The target is UDP-2,3-diacylglucosamine hydrolase from Xanthomonadales.

Target sequence: MSDLHLEAGRPELTAILQRFLADCPGRVDELFLLGDIFEAWIGDDDDAPWLVPVVDALRRASDAGVRIFFQHGNRDFLLGEAFATRAGMILLPESLALDLGGVATVLCHGDALCTDDVDYQAFRARSRDPAWQAQILAMPLDARRGLARQLRQESMDGQQRRLAEDGVLTDVNEAAVRDCMHDHGAMRLIHGHTHRPAVHGVALDGGSGERVVLADWRSEGEVLEVRSDGSFRRHTLRG

Starting minibinder: MKDYTDEEAREYLKSLISKLVERLPKTGTQIIRLLIKKDGKVYKLAAKQERKSGESVEEVKQKILDEFMKQLE

Predicted structure:
Amino acid sequence: MSDLHLEAGRPELTAILQRFLADCPGRVDELFLLGDIFEAWIGDDDDAPWLVPVVDALRRASDAGVRIFFQHGNRDFLLGEAFATRAGMILLPESLALDLGGVATVLCHGDALCTDDVDYQAFRARSRDPAWQAQILAMPLDARRGLARQLRQESMDGQQRRLAEDGVLTDVNEAAVRDCMHDHGAMRLIHGHTHRPAVHGVALDGGSGERVVLADWRSEGEVLEVRSDGSFRRHTLRG
Amino acid sequence: MKDYTDEEAREYLKSLISKLVERLPKTGTQIIRLLIKKDGKVYKLAAKQERKSGESVEEVKQKILDEFMKQLE
């Protein structure tokens, strides 16, 4: 799952995640969180009360034997090892290929594949710089909240401009997708970020691959189940 | 992409593999692939490891790490 965009103002989404996590033990062995789980992560020292039920639900599922993996998105790239340890999560690299259900599968958030958006790629490079992150994390929490609001507004303004330009800069680049899949030896790519849930065929040198785009959470949640036979299906999650 | 020094790349991979090893079956083949940037160069790391009966988790982890470090050269 990815692109939940959890925030204090959307407690219905938090409740959906809590319910899903409570049902995972004995049914789900591994859970992959492919970024933008949180609308704005300001640091592992965030003491906001609304986060407590999220941490508790993640920790309980992990303690019950669910292996929870987290990849950073463009909203929650400041999420670190202190929070991951409290929540019982394992932080993943930006891209990882594993055998999932007998299919060589590469996992990423998907934002790095939007190579036509040069302004976003410049921001991504800066926001993933450890020195820049250390400067942000040294700020008081209230200052970081203000910065997060400003960056959200700038992102929304840029998104509105790109939508007026017919959306090309907001989707993945096809060559970047093929390169990612070739570089990982993957026949399947699973990613989020674009908010365009679909299954796309990908022409590869070794045959036909698949690009599976995760849904963003809106009024309802969604999770993609990958089965042991390599088949997959989407499940709607309701409060 | 974060640019690692050689020592940072080693420590990162050691930490990552230690956390991922729980996915390995008691016996059989596991494949792990990732990209890492080290000293300005992008490396395509791949490990294919056979876990033998009675082989410890630490032995398998060390085999994967040694394979990755060889590829970083």
């Amino acid at each position: 799952m990815s692109d939940l965009h959890l925030e204090a103002g959307r407690p219905e989404l938090t409740a959906i995640l809590q319910r899903f996590l409570a049902d995972c033990p004995g049914r789900v062995d591994e859970l992959f969180l492919l970024g933008d789980i949180f609308e704005a992560w300001i640091g592992d020292d965030d003491d906001a009360p609304w986060l407590v039920p999220v941490v508790d639900a993640l920790r309980r599922a992990s303690d019950a034997g669910v292996r929870i993996f987290f990849q950073h998105g463009n909203r929650d790239f400041l999420l670190g090892e202190a929070f991951a340890t409290r929540a019982g999560m394992i932080l993943l690299p930006e891209s990882l290929a594993l055998d999932l259900g007998g299919v060589a599968t590469v996992l990423c958030h998907g934002d790095a594949l939007c190579t036509d958006d040069v302004d976003y790629q410049a921001f991504r490079a800066r926001s993933r710089d450890p020195a820049w992150q250390a400067q942000i994390l040294a700020m008081p929490l209230d200052a970081r909240r203000g910065l997060a609001r400003q960056l959200r507004q700038e992102s929304m303004d840029g998104q509105q401009r790109r939508l007026a330009e017919d959306g090309v800069l907001t989707d993945v680049n096809e060559a970047a997708v093929r390169d990612c899949m070739h570089d990982h030896g993957a026949m399947r790519l699973i990613h989020g970020h674009t908010h365009r849930p679909a299954v796309h065929g990908v022409a590869l040198d070794g045959g036909s691959g698949e690009r599976v785009v995760l849904a963003d959470w809106r009024s309802e949640g969604e999770v993609l189940e990958v089965r042991s036979d390599g088949s997959f299906r989407r499940h709607t999650l309701r409060g | 992409m974060k640019d690692y020094t050689d020592e940072e790349a080693r420590e990162y991979l050691k930490s990552l593999i230690s956390k991922l090893v729980e996915r390995l079956p008691k016996t059989g083949t596991q494949i792990i692939r990732l990209l890492i940037k080290k000293d300005g160069k992008v490396y395509k790391l791949a490990a294919k490891q056979e876990r033998k009966s009675g082989e410890s988790v630490e032995e398998v982890k060390q085999k994967i790490l040694d394979e990755f470090m060889k590829q970083l050269e």

All structures and binding outcomes here are predicted rather than measured.

The first candidate combines R33L and K44G. On the binder's first strand, R33 pairs backbones with target A97 and rests against H184, while K44 on the second strand forms a salt bridge with target D183. What these edits do to predicted binding is weaken it sharply. No reliable complex emerges. Losing the charge pair or loosening the strand with glycine could be responsible, but neither edit is tested alone.

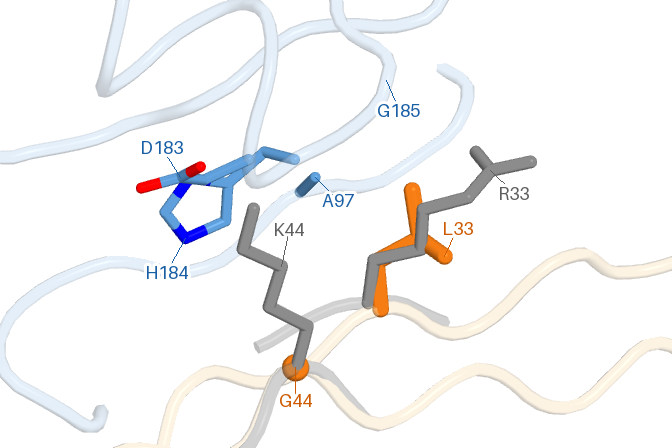
R33L and K44G overlaid on the earlier pose, with old side chains gray, new ones orange, and target A97, D183 and H184 blue. Throughout, dashed lines are the polar contacts of just the one model drawn; only those that persist from model to model count as bonds in the text.

Next come S15K, at a first-helix position with no steady contact, and R23G, where a loop arginine lies against target F69. As a result of the pair, predicted affinity rises greatly, and this becomes the current lead. K15 forms a salt bridge with target E81 and touches I90, while G23 only grazes target E30 and R67. The binder shifts, bringing its M1 and Y12 into hydrogen bonds with the target backbone at R128 and L91. The new charge pair may help, as may removing an arginine near the positive R67.

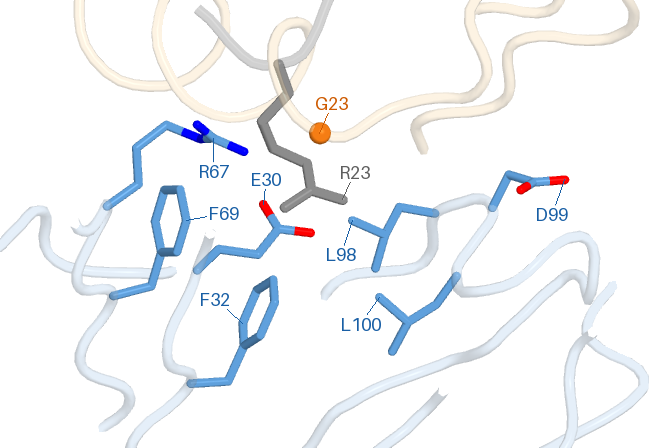
R23G beside target E30, R67 and F69.

I31S and L35P alter the first strand, where I31 pairs backbones with target D99 and L35 brushes target P93 and S95. This candidate is predicted to bind more strongly than the current lead and replaces it. S31 keeps a hydrogen bond to D99, P35 settles against P93, and binder K44 regains its bridge to target D183. Proline's compact ring may fit this spot better, though the two edits cannot be separated.

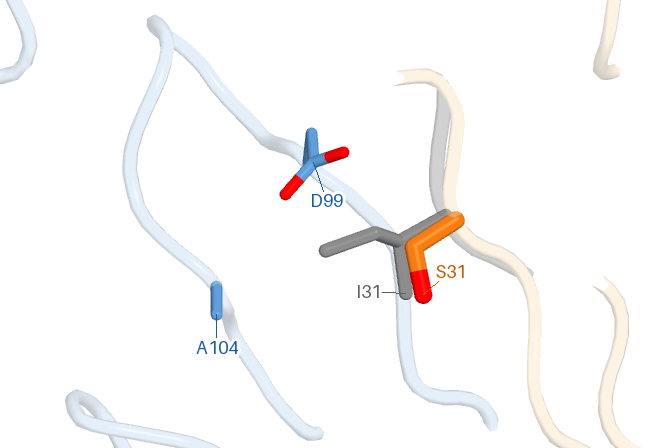
I31S near target D99 and A104.

D6K, K26E and K61A fall in the binder's first helix, a loop and the second helix, none in steady contact with the target. What they do to modelled binding is strengthen it, so all three are carried forward. The new residues also make no lasting contact, although binder Q30 gains a hydrogen bond to the backbone of target D99. Contacts at the edited sites do not explain the gain.

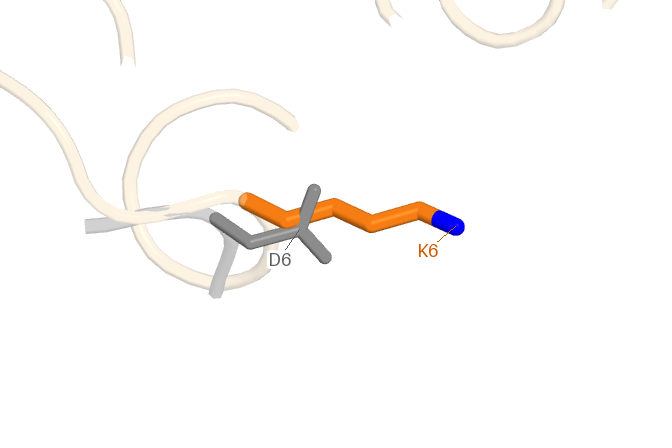
D6K, with no target residue close enough to draw.

T29K and R33L change a first-strand threonine that skims target D99 and the arginine that meets target A97 and H184. As a result, predicted affinity is essentially neither gained nor lost, and the current lead stays. K29 remains peripheral, while L33 preserves the backbone pairing and lies against both A97 and H184. Position 33 apparently needs no positive charge, which casts suspicion on K44G in the first candidate, although the background differs.

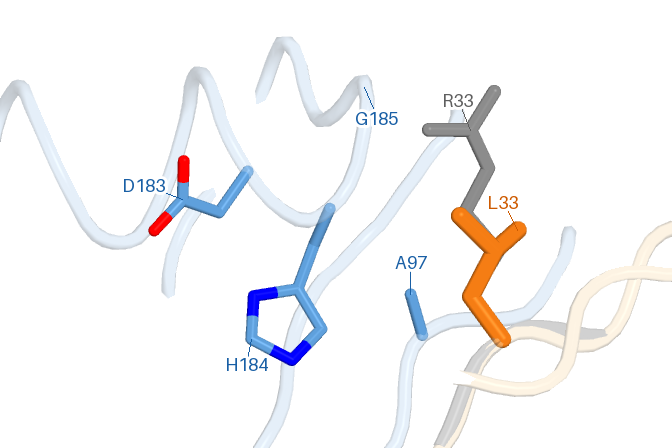
R33L beside target A97 and H184.

Q30M, R33E and L34V also sit on the first strand. Q30 bonds to the backbone of target D99, R33 meets A97 and H184, and L34 covers target P93 and L96. This candidate is expected to bind far more weakly than the current lead. M30 loses its contact, E33 keeps only the backbone pairing, V34 no longer reaches L96, and binder K44 loses its salt bridge. Glutamate may be unwelcome near the target's acidic D183, and valine may be too short.

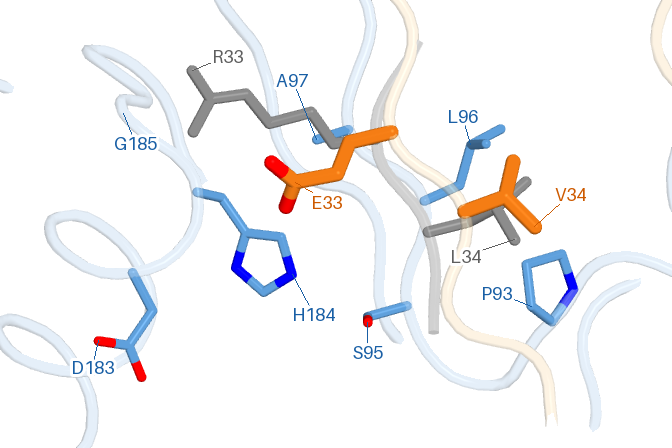
R33E and L34V near target P93, L96, A97, D183 and H184.

K2I and K19W replace a loop lysine that grazes target P130 and a first-helix lysine that contacts target R67, F69 and I90. What they do to computed binding is leave it about as it is, and neither is kept. I2 has no steady partner. W19 extends the contact to target I68 and M89, but the salt bridges from binder K15 and E22 disappear, so the added packing may merely offset the lost charge pairs.

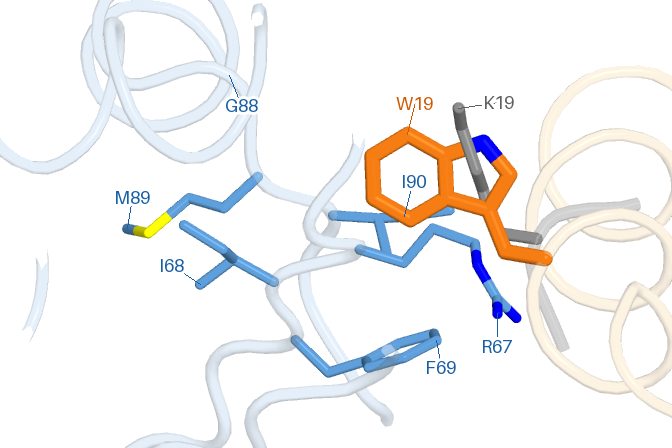
K19W among target R67, I68, F69, M89 and I90.

The next edits are M1Y, I32M and L34K. The binder's terminal M1 pairs backbones with target R128, while on the first strand I32 skims target L96 and A97 and L34 covers P93 and L96. As a result of the three, much predicted affinity is lost. The binder cannot be placed with confidence. A charge on the nonpolar patch beneath position 34 is a plausible cause, though the other edits may contribute.

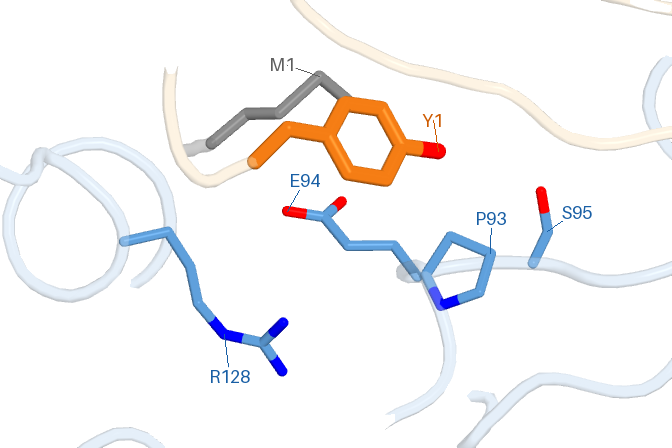
M1Y overlaid on the earlier pose, near target P93, E94, S95 and R128.

S31N and L34Q replace a serine in light contact with target A97, L98 and D99, and the same leucine over P93 and L96. This candidate is predicted to bind far more weakly than the current lead. N31 hydrogen-bonds to D99 and Q34 to the backbone of target S95, but the binder shifts and its M1 and Y12 lose their hold. New polar bonds seem a poor substitute for leucine's hydrophobic packing.

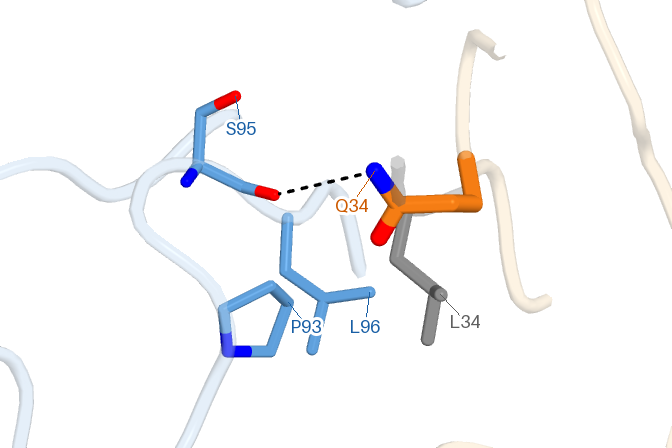
L34Q beside target P93, S95 and L96.

L16Y and E22R lie on the first helix, where L16 nestles against target F69 and I90 and E22 forms a salt bridge with target R67. What the pair does to predicted binding is weaken it severely. No dependable arrangement is found. Tyrosine may crowd the space leucine fills, and arginine may repel R67.

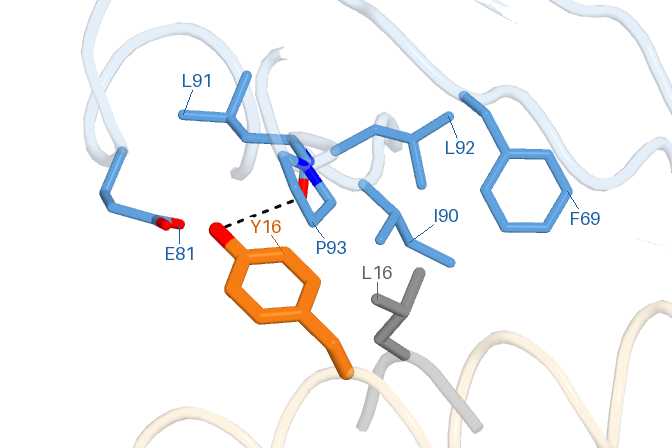
L16Y near target F69, E81, I90 and P93.

L20Q, Q30L and I32A span the first helix and strand. L20 sits on target F32, F69 and L96, Q30 bonds to target D99, and binder I32 makes only glancing contact. As a result of these edits, expected affinity falls steeply. The complex is too uncertain to show new contacts, but a polar amide probably suits that hydrophobic cluster poorly.

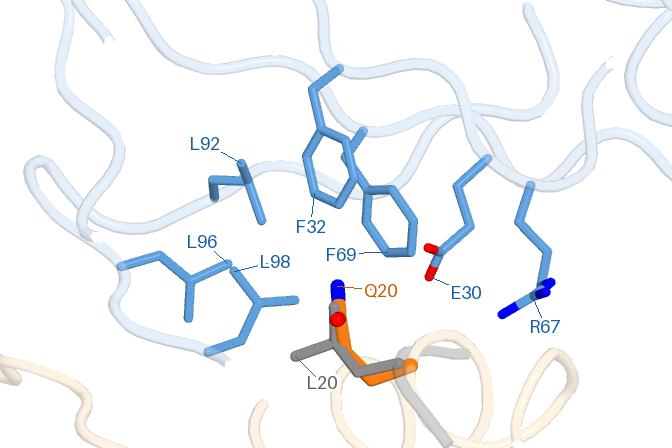
L20Q overlaid on the earlier pose, facing target F32, F69 and L96.

K2I, L20P and E22Q change the binder's lysine near target P130, its leucine on the hydrophobic cluster and its glutamate paired with target R67. This candidate is computed to bind far more weakly than the current lead. I2 reaches target E81, P20 touches L98 instead of the cluster, and Q22 has no steady partner. Proline probably disturbs the helix as well as giving up leucine's reach.

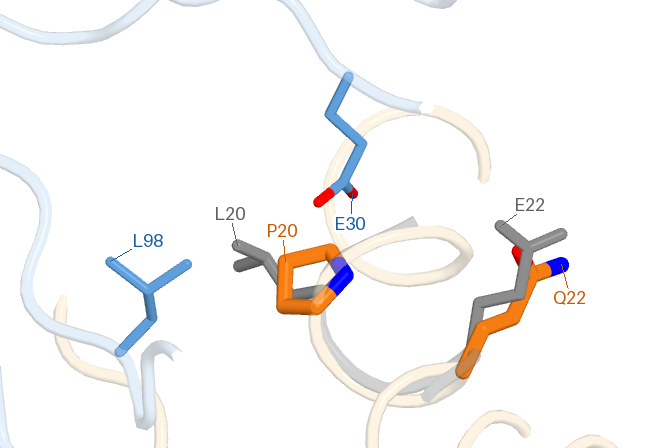
L20P and E22Q near target E30 and L98, with the old binder overlaid on the new pose.

L20Y and Q30R again replace the leucine on target F32, F69 and L96 and the glutamine bonded to target D99. What they do to modelled binding is weaken it. Y20 instead meets target L98 and bonds to the D99 backbone, R30 only brushes D99, and binder E22 loses its bridge. Tyrosine may be too long and polar for the site leucine occupies.

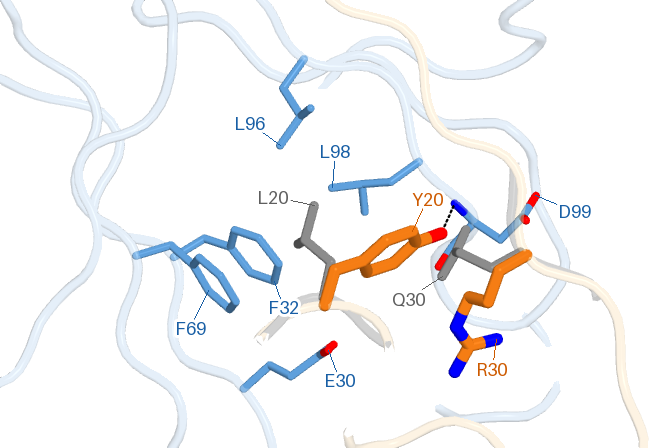
L20Y and Q30R near target F32, F69, L96, L98 and D99.

K15R and Q30R alter the helix lysine contacting target E81 and I90 and that same strand glutamine. As a result, predicted affinity is about unchanged, and the current lead stands. R15 keeps the E81 bridge, and binder R30 forms bridges to target E30 and D99, perhaps offset by the loss of binder Y12's packing and E22's bridge. That Q30R is tolerated here points toward L20Y as the previous candidate's problem.

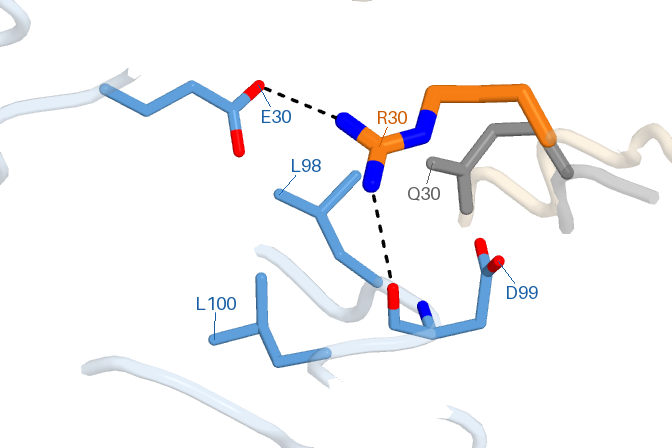
Q30R beside target E30, L98 and D99.

K15G and R33E replace the lysine bridging to target E81 and the arginine on target A97 and H184. This candidate is predicted to bind far more weakly than the current lead. G15 has no steady contact, and the binder shifts, leaving E33 only grazing target T85 and I90 and breaking the bonds from binder Q30 and K44. Glycine may destabilize the helix while removing an anchor, and glutamate may again be repelled by target D183.

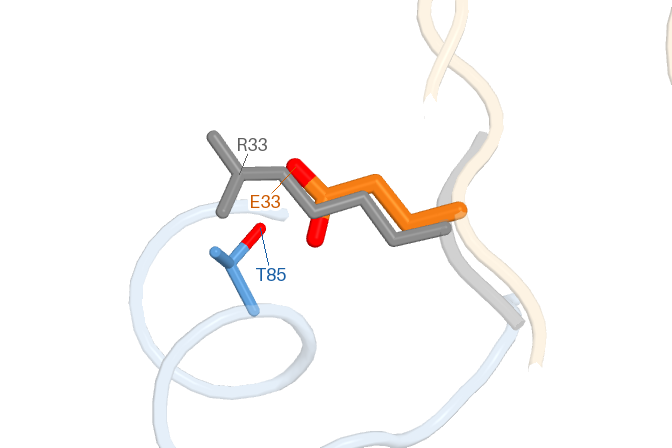
R33E near target T85, with the old binder overlaid on the new pose.

The best design overall is the fourth candidate, which carries D6K, S15K, R23G, K26E, I31S, L35P and K61A and is predicted to bind far more strongly than the start.

Final sequence: MKDYTKEEAREYLKKLISKLVEGLPETGTQSIRLPIKKDGKVYKLAAKQERKSGESVEEVAQKILDEFMKQLE

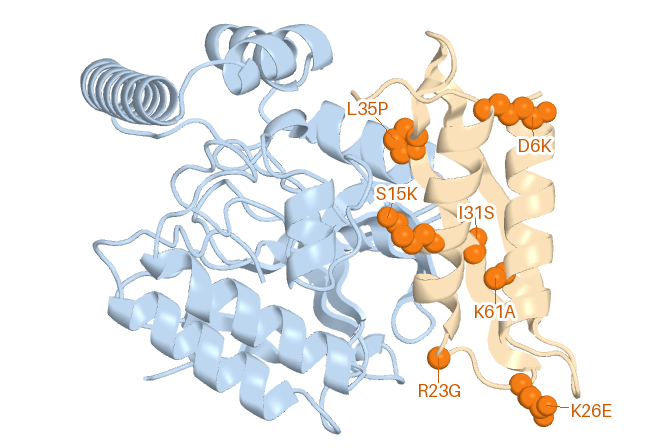
The final complex, with the target pale blue, the binder pale orange and side chains that differ from the start as orange spheres.

The predictions favor leucines at binder positions 16, 20 and 34, covering target F32, F69, I90, P93 and L96. Around them they favor a positive residue at 15 facing target E81, a long side chain at 19, and arginine or leucine at 33, paired with the target A97 backbone and resting on H184. Binder K44 and E22 bridge to target D183 and R67, though the latter bridge can be lost without a net cost, and binder M1, Y12 and Q30 add hydrogen bonds to the target backbone. The predictions disfavor glutamine, proline or tyrosine at 20, shorter or polar residues at 34, glutamate at 33, glycine at 15 or 44, and L16Y combined with E22R. Every candidate carries several edits, so these preferences are inferences, best supported at 20, 33 and 34.